# Reading a Protein Surface, One Edit at a Time

The surface in question is a greasy helix face, ringed by loops that carry both charge and exposed backbone. It belongs to the LUD domain-containing protein from an Anaerolineae bacterium, and a three-residue-deep reading of its chemistry is what a binder has to match. The binder here is a minibinder of 66 residues, built from helices. Every structure and every outcome below is computed by a structure prediction model; none has been tested at the bench.

Target sequence: MKPVISETLIHIFLKNLEALGASWELEANPIAARLALLRYLQELKRPEILAWRPEALPLPGLAEAMAGIGLTLIPTQRRNLNPNLLVGLTSADAALADTGSLVLHLQEGRSWLPGLITLHHVALLPLDRLFPDMAAWRRAWMRTRPQDLASTLIITGPSRADDIELHPHRGMFGPGRQHVILYHASGQT

Starting binder: MTIEELFEVLEEQAKSDDPETRRVAKGLLAFLESGSDEAKKVQEELQEDPELLEFVIERLKARRRQ

The predicted pose of the binder on its target:
């Protein structure tokens, strides 16, 4: 039995996303999330989307679905990438409610490019990947994949840095714009 | 193209009068200079893959389209 994710935790995360200047949509199930994603990408009017490899995305068949509405999923491992790829698509391997952060575990087919070099990062977040804070995430994650911390990118909203000085817990680095589609991965209502 | 050239592009764009260009440049610069293991791996990747480095530099130089 999969637990229902706390509505309080979701509310905290969404408030922190908004405070960071990111936008979001919350969907009841994966089918609704897929439709929300396709609708959102189509309205950006950019036919090519720089993305994690389809197998790394949490919704199946996205490459085919995107093609059906005139969009092309461009995997980050493709050679000769078009420099006008302005929209990036990833999932998030975790999210941190207290900071509004997305955690991306980078590996083959899941590169840093869509989250950091595009103007507009769109992220899919299954809600069973939402944690209250970094400590909770680290405890859960370290039990299964302890060596992957060296390949972890944490994005906290769109970039807000005015200079190069480092500050904890603020959006020091991230995309120019960020949109997060959250959804209940197995629950309804 | 060289990783020094990438840093020069980022430093110039961090002073851009276009907010989105400035945000991306400052964010990527802060990441690459963070000293994290991931940033070091990304810098190594860029040094070892000239096509990727060229794409990143060209992506950054590509302005918003009219």
């Amino acid at each position: 039995m999969k637990p229902v994710i706390s509505e309080t935790l979701i509310h905290i995360f969404l408030k922190n996303l908004e405070a960071l200047g990111a936008s979001w949509e919350l969907e009841a199930n994966p089918i609704a999330a897929r439709l929300a994603l396709l609708r959102y990408l189509q309205e950006l009017k950019r036919p090519e989307i720089l993305a994690w490899r389809p197998e790394a995305l949490p919704l199946p068949g996205l490459a085919e679905a995107m093609a059906g509405i005139g969009l092309t999923l461009i995997p980050t491992q493709r050679r000769n990438l078009n420099p006008n790829l302005l929209v990036g698509l990833t999932s998030a391997d975790a999210a941190l409610a207290d900071t509004g952060s997305l955690v991306l575990h980078l590996q083959e087919g899941r590169s840093w490019l869509p989250g950091l070099i595009t103007l507009h990062h769109v992220a899919l977040l299954p809600l069973d990947r939402l944690f209250p804070d970094m400590a909770a995430w680290r405890r859960a994650w370290m039990r299964t994949r302890p060596q992957d911390l060296a390949s972890t990118l944490i994005i906290t909203g769109p970039s807000r840095a005015d200079d190069i000085e480092l500050h904890p817990h603020r959006g020091m680095f991230g995309p120019g714009r960020q949109h997060v589609i959250l959804y209940h991965a197995s629950g309804q209502t | 193209m060289t990783i020094e050239e990438l840093f020069e592009v980022l430093e110039e764009q961090a002073k851009s009068d276009d907010p989105e260009t400035r945000r991306v440049a400052k964010g990527l610069l802060a990441f690459l200079e963070s000293g994290s293991d991931e940033a070091k791996k990304v810098q190594e990747e860029l040094q070892e893959d000239p096509e990727l480095l060229e794409f990143v530099i060209e992506r950054l130089k590509a302005r918003r389209r009219q």

On the target, W112, L113, L116 and I117 form the greasy center. To one side lies the loop from R79 to P83, to another the stretch from L149 to L153, and beyond them S159, F173 and R177. The starting binder lays L28, F31, V42, L46, L52 and F55 over the center, while E20, R23, D49, E51 and R59 make polar contacts around it. Each variant below changes one or two binder residues in the template, the best design so far.

## 1. L28F and E38F

Can two aromatic rings do more than a leucine and an acid? Binder L28, on helix 2, rests against the target's W112 and L116. E38, on helix 3, lies along L106, S151 and T152.

The pair is predicted to be neutral, so the template stays as it is. The binder shifts in its modelled pose: F28 now meets F173, and F38 reaches L106, W112, L153 and D163. Meanwhile, E20 loses R177 and F31 loses L116 and L153. Probably the new aromatic contacts only pay for the ones given up.

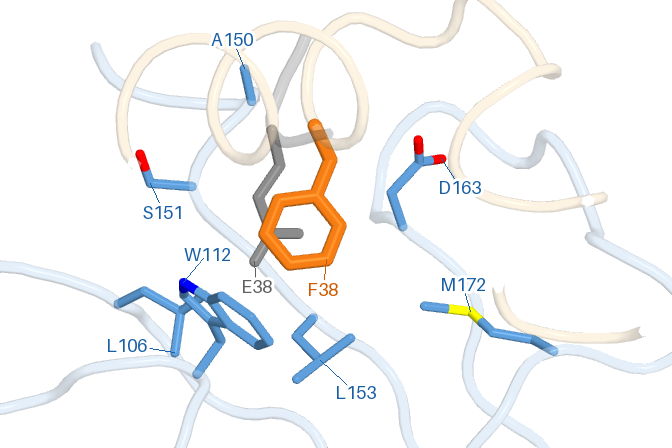
E38F with the old side chain in gray, the new one in orange and the target's L106, W112, A150, S151, L153, D163 and M172 in blue. Throughout, dashed lines are the polar contacts of just the one model drawn; the description keeps to bonds found in a majority of the models.

## 2. F55V

How much of a side chain does helix 4 need at position 55? F55 touches the target's L81, N82, P83, L113 and I117, bridging the loop and the greasy center. Valine is also greasy, but much smaller.

This variant ranks far worse, and the template is kept. The model no longer places the binder dependably, so there are no new contacts to read. The likely reason is lost size: valine cannot fill the space of a phenylalanine that touches five residues.

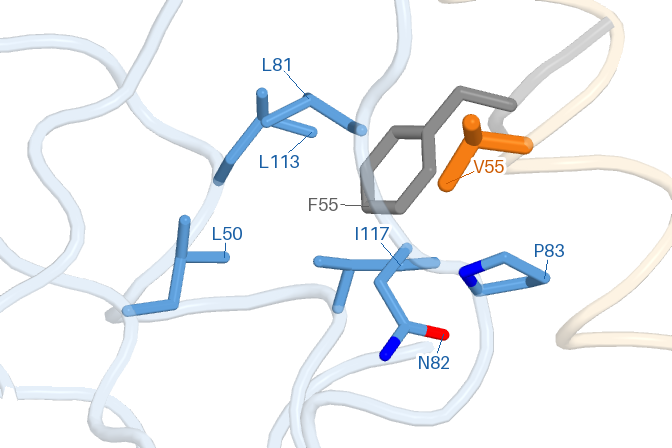
F55V beside the target's L50, L81, N82, P83, L113 and I117.

## 3. L28Q and L29F

What if position 28 turns polar while its neighbor turns aromatic? L28 sits against W112 and L116 of the target; L29 has no lasting contact with it.

The double edit comes out far behind in the prediction, and the template does not change. Again the binder has no trustworthy placement. Glutamine is a poor match for a tryptophan and a leucine, which may explain the loss, but L29F came along with it and the two cannot be separated.

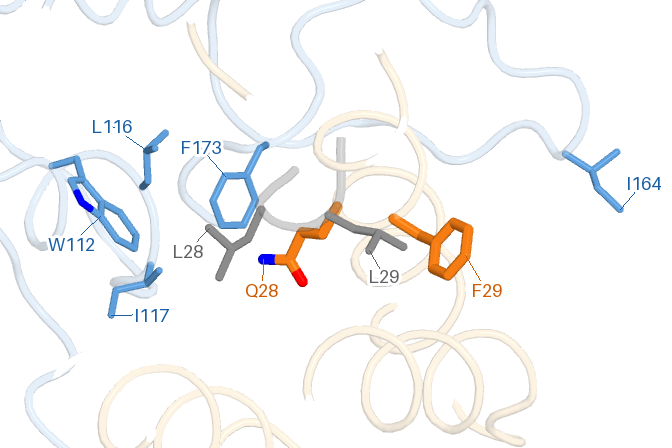
L28Q and L29F near the target's W112, L116, I117, I164 and F173.

## 4. K26R

Does it matter which positive charge sits at position 26? K26, on helix 2, makes only slight contact with the target's A161, D163 and M172.

The answer is hardly: the variant is predicted to bind about as well as the template, which stays in place. R26 rests on A161, and nearby R23 picks up D162, while E20 loses R177 and L28 loses L116. Since the edit keeps the charge, a small effect is unsurprising.

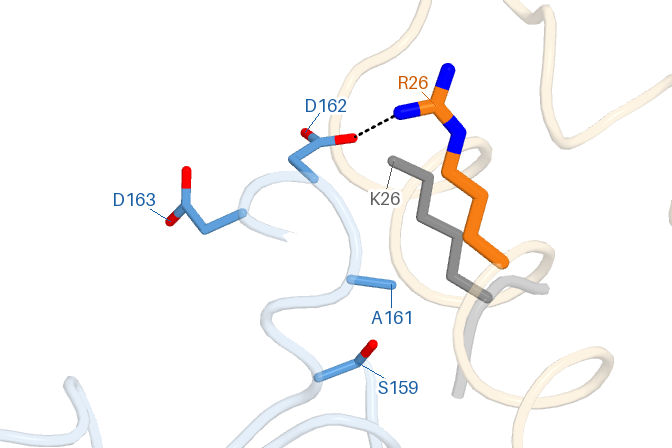
K26R beside the target's S159, A161, D162 and D163.

## 5. E38V

Position 38 again, but with a small greasy side chain: what does valine do there? In the template, E38 lies against the target's L106, S151 and T152, with no charged partner among them.

E38V comes out ahead in the prediction and becomes the new template. V38 keeps S151 and T152, and its backbone hydrogen-bonds with the backbone of A150. The contact between E20 and R177 drops out. A plausible reason is that an acid gains little from these neighbors, whereas valine suits them without the bulk of the phenylalanine in the first variant.

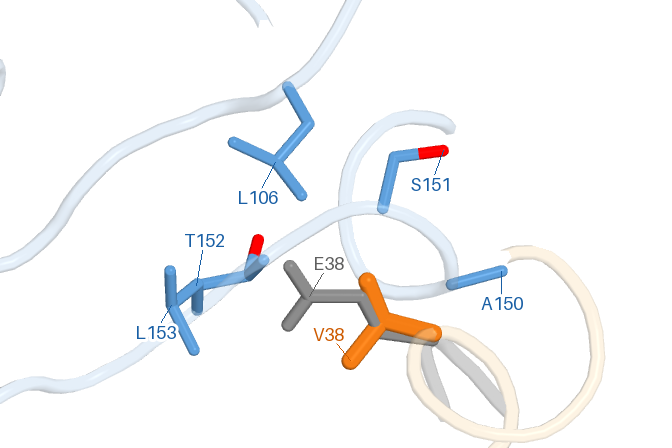
E38V beside the target's L106, A150, S151, T152 and L153.

## 6. V56F and E58F

Is there room for two more rings on helix 4? V56 touches the target's W112, and E58 lies against P83.

This pair is predicted to be strongly deleterious, so the template carries on unchanged. No reliable pose comes back, and so no contacts can be compared. Two bulky rings may simply be too large for the space, though the prediction does not show which of them does the harm.

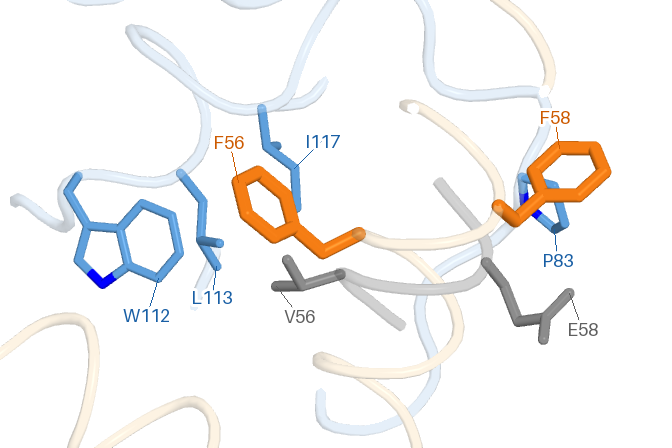
V56F and E58F near the target's P83, W112, L113 and I117.

## 7. V38A and E45A

What happens when two helix 3 side chains are cut back to alanine? V38 touches the target's S151 and T152 and shares a backbone hydrogen bond with A150. E45 hydrogen-bonds to W112.

The variant ranks far worse, and the template holds. The binder loses its dependable placement. Alanine at 45 cannot make the glutamate's side-chain hydrogen bond, and alanine at 38 offers less greasy surface than valine; either loss, or both, could be responsible.

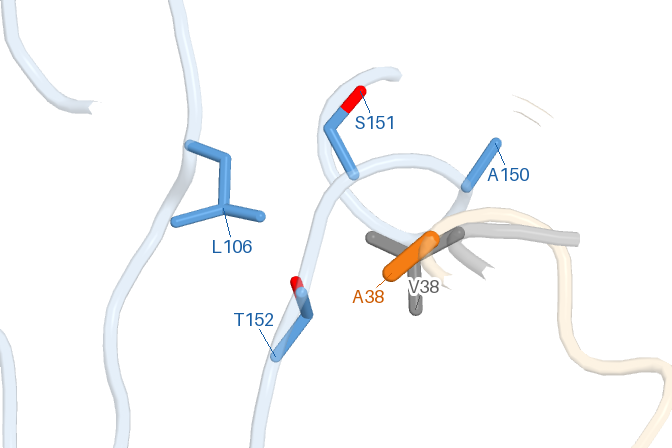
V38A, laid onto the earlier design's pose, with the target's L106, A150, S151 and T152.

## 8. R23K and D37P

Can a lysine replace an arginine at the loop edge while a proline replaces an acid on helix 3? R23 touches the target's S159, and its side chain hydrogen-bonds to the backbone of G176. D37 rests against A150.

Together the edits are predicted to be beneficial, and both go into the template. The side chain of K23 hydrogen-bonds to the backbone of S159 and G176, its own backbone bonds to S159, and it also touches R160 and A161. P37 meets L149 as well as A150. V38 gives up its backbone bond to A150 but now rests against that residue. The richer contacts of K23 and the uncharged surface of P37 may both help; their shares are unknown.

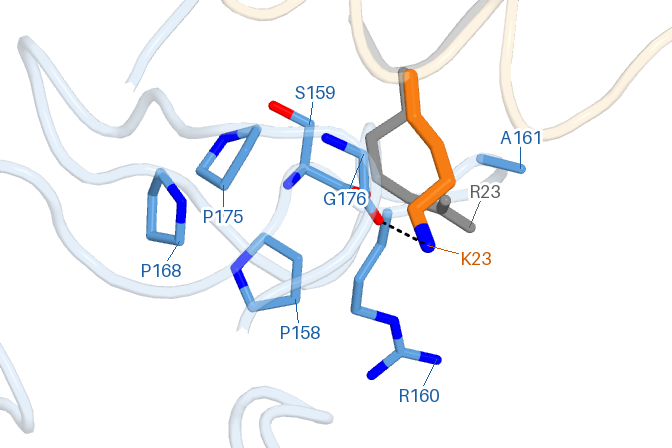
R23K beside the target's P158, S159, R160, A161, P168, P175 and G176.

## 9. E20W and R64Q

Would a large aromatic serve better than an acid next to an arginine? E20 lies against the target's R177. R64, in a loop near the binder's end, only grazes R46 and L86.

The variant is predicted to be neutral, and the template remains. W20 touches L119 as well as R177, and Q64 has light contact with L86 and L119. Perhaps the tryptophan's added greasy contact offsets the loss of a negative charge beside R177.

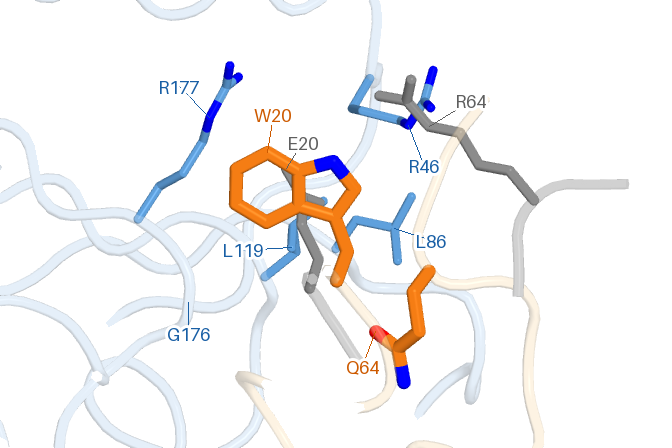
E20W and R64Q near the target's R46, L86, L119, G176 and R177.

## 10. F31A and E45F

What does the ring at position 31 contribute? F31, on helix 2, sits among the target's L116, L153 and F173. Here it shrinks to alanine, while E45, the hydrogen-bond partner of W112, becomes phenylalanine.

The modelled interaction gets much weaker, and the template is untouched. The binder cannot be placed with confidence. Alanine gives up most of the greasy surface at 31 and phenylalanine cannot replace the glutamate's hydrogen bond, so the blame stays shared.

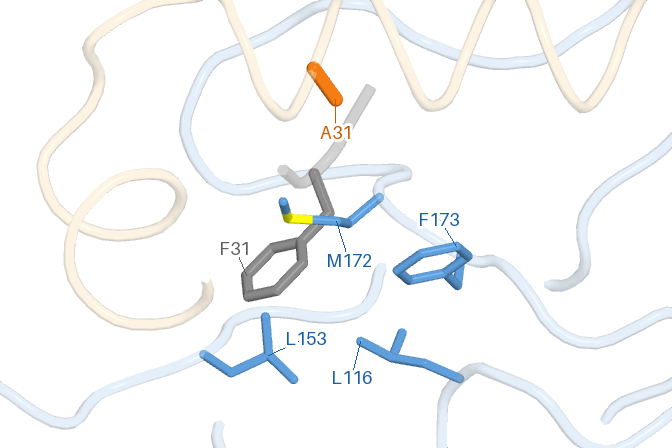
F31A beside the target's L116, L153, M172 and F173.

## 11. E54R

Does reversing a charge matter where the binder faces away from the target? E54, on helix 4, has no lasting contact with the target.

The variant ranks level with the template, which stays. R54 finds no lasting contact either. With nothing touched before or after, a flat result is what one would expect.

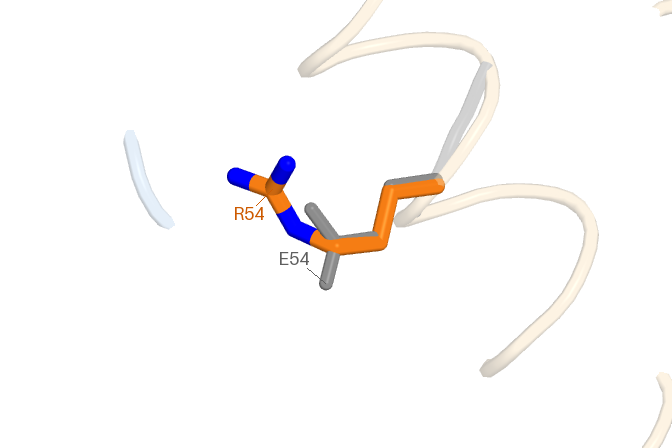
E54R on the binder, with no target residue close enough to be drawn.

## 12. F31W and E45V

If not a smaller side chain at 31, how about a larger one? F31 still touches the target's L116, L153 and F173, and E45 still hydrogen-bonds to W112. The edits bring in tryptophan and valine.

This pair is predicted to bind far worse, leaving the template as it was. Once more there is no pose to rely on. Tryptophan may be too big for the site, and valine cannot make the glutamate's hydrogen bond, but the prediction does not divide the loss between them.

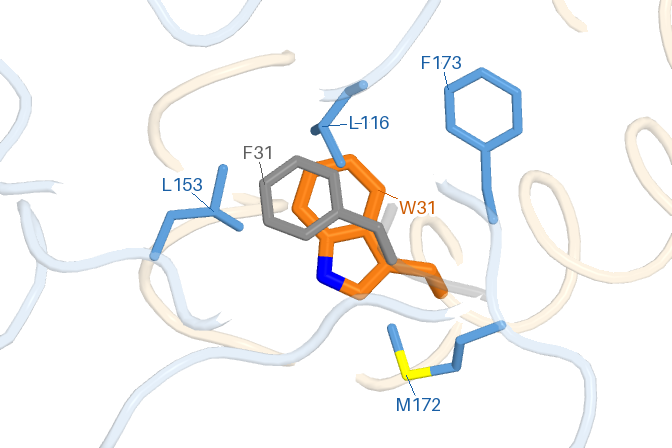
F31W beside the target's L116, L153, M172 and F173.

## 13. L46K and F55L

Can the binder tolerate a charge under a tryptophan and a leucine in place of a ring? L46, on helix 3, rests on the target's W112. F55 covers L81, N82, P83, L113 and I117.

The variant falls far behind the template, which is retained. Its placement is too uncertain to give contacts. A charged lysine suits a greasy neighbor poorly, and leucine lacks the ring and some of the size of phenylalanine. Either could account for the drop.

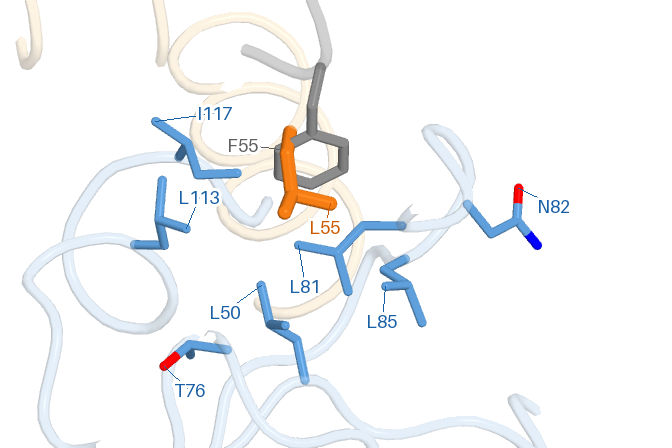
F55L, laid onto the earlier design's pose, with the target's L50, T76, L81, N82, L85, L113 and I117.

## 14. G27N and L29K

What can a side chain add where there was none? G27, on helix 2, only brushes the target's S159, F173 and G174. L29 has no lasting contact with the target.

The pair ranks better, and both edits join the template. N27 touches I164 and G174, and its side chain hydrogen-bonds to the backbone of G174. K29 still contacts nothing lasting, while E20 gains G176 and A30 gains F173. The new hydrogen bond is the likeliest contributor, though a benefit from L29K within the binder itself cannot be excluded.

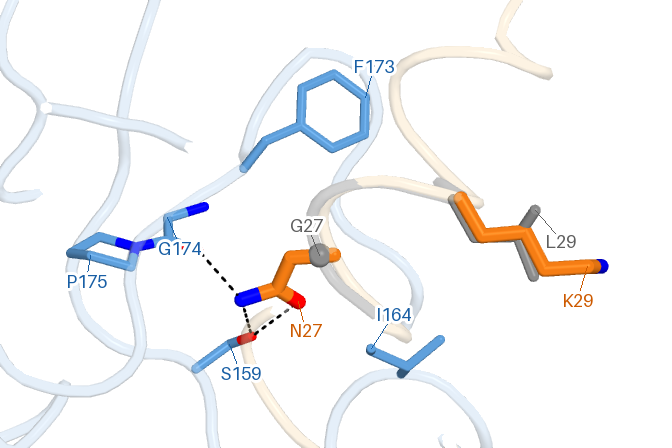
G27N and L29K near the target's S159, I164, F173, G174 and P175.

## 15. F31Y

How sensitive is position 31 to a single hydroxyl? F31 touches the target's L116, L153 and F173; tyrosine keeps the ring and adds a polar group. This time nothing else changes.

F31Y is predicted to be strongly deleterious, so the template stands. Y31 keeps L116 and L153 but loses F173. Around it, N27 moves its packing from G174 to S159, E20 loses G176 and P37 loses L149. The probable cause is a polar group placed among greasy residues.

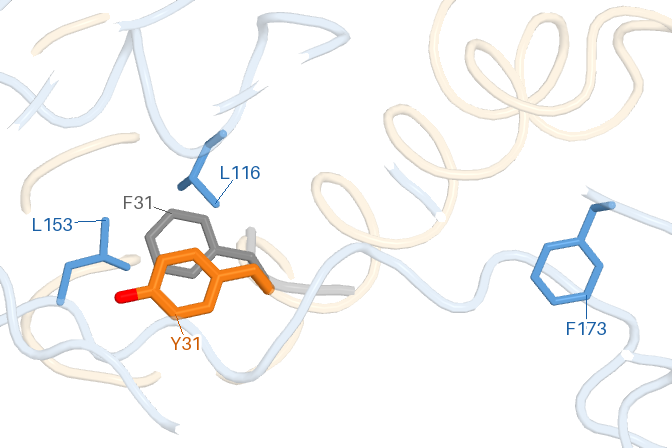
F31Y beside the target's L116, L153 and F173.

## 16. V24A and E51V

Can helix 2 give up some bulk while helix 4 gives up a charge? V24 touches the target's I117 and L119. E51 forms a salt bridge with R79, and its side chain hydrogen-bonds to the backbone of N80.

The variant ranks far worse, and the template is unchanged. A24 has no lasting contact, and V51 retains only a faint one with R79. Valine cannot form a salt bridge and alanine is too small to replace valine's contacts, so both losses may count.

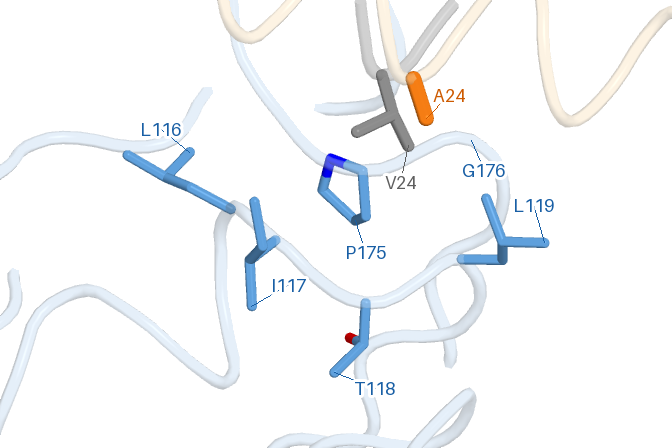
V24A beside the target's L116, I117, T118, L119, P175 and G176.

## The best design

The overall best is the template that came out of the fourteenth variant. It carries R23K, G27N, L29K, D37P and E38V, and is predicted to bind far better than the starting binder.

Final binder: MTIEELFEVLEEQAKSDDPETRKVAKNLKAFLESGSPVAKKVQEELQEDPELLEFVIERLKARRRQ

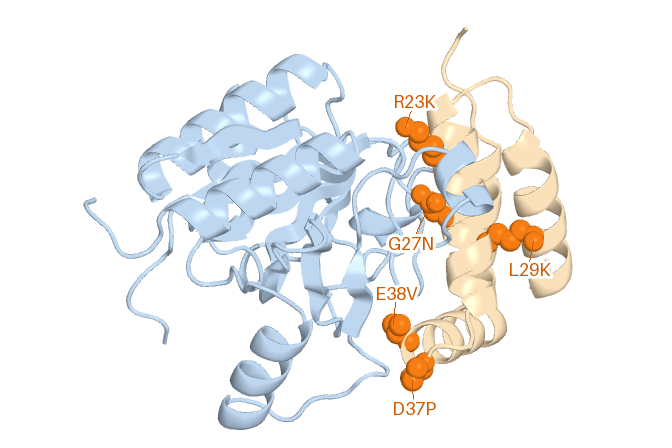
The whole final complex, with the target in pale blue, the binder in pale orange and the side chains that differ from the start as orange spheres.

## What this target wants from a binder

The predictions favor a greasy core matched closely in size. Position 55 wants phenylalanine, since valine alone costs a great deal. So does position 31, where tyrosine alone does the same; alanine and tryptophan also fail there, but only alongside changes at E45. L28, L46 and V24 supply greasy contacts to the target's central helix, and keeping them looks prudent, although their unfavorable edits were all paired with others.

Around that core, the target offers charge and open backbone. E51 answers R79 and N80, and E45 answers W112. Every variant that removes either one fares badly, but always with a second edit, so their importance is likely rather than shown. Near S159, G174 and G176, side chains that can hydrogen-bond to backbone are favored: K23 and N27 both do so in the best design. Beside A150 and T152, a small greasy residue such as V38 is preferred to an acid.

What to avoid is polarity within the greasy center, side chains that are too small to fill it, and, more tentatively, extra rings at 56 and 58. Positions 26 and 54 tolerate the changes tried, so they are better places to adjust other properties than to seek stronger predicted binding.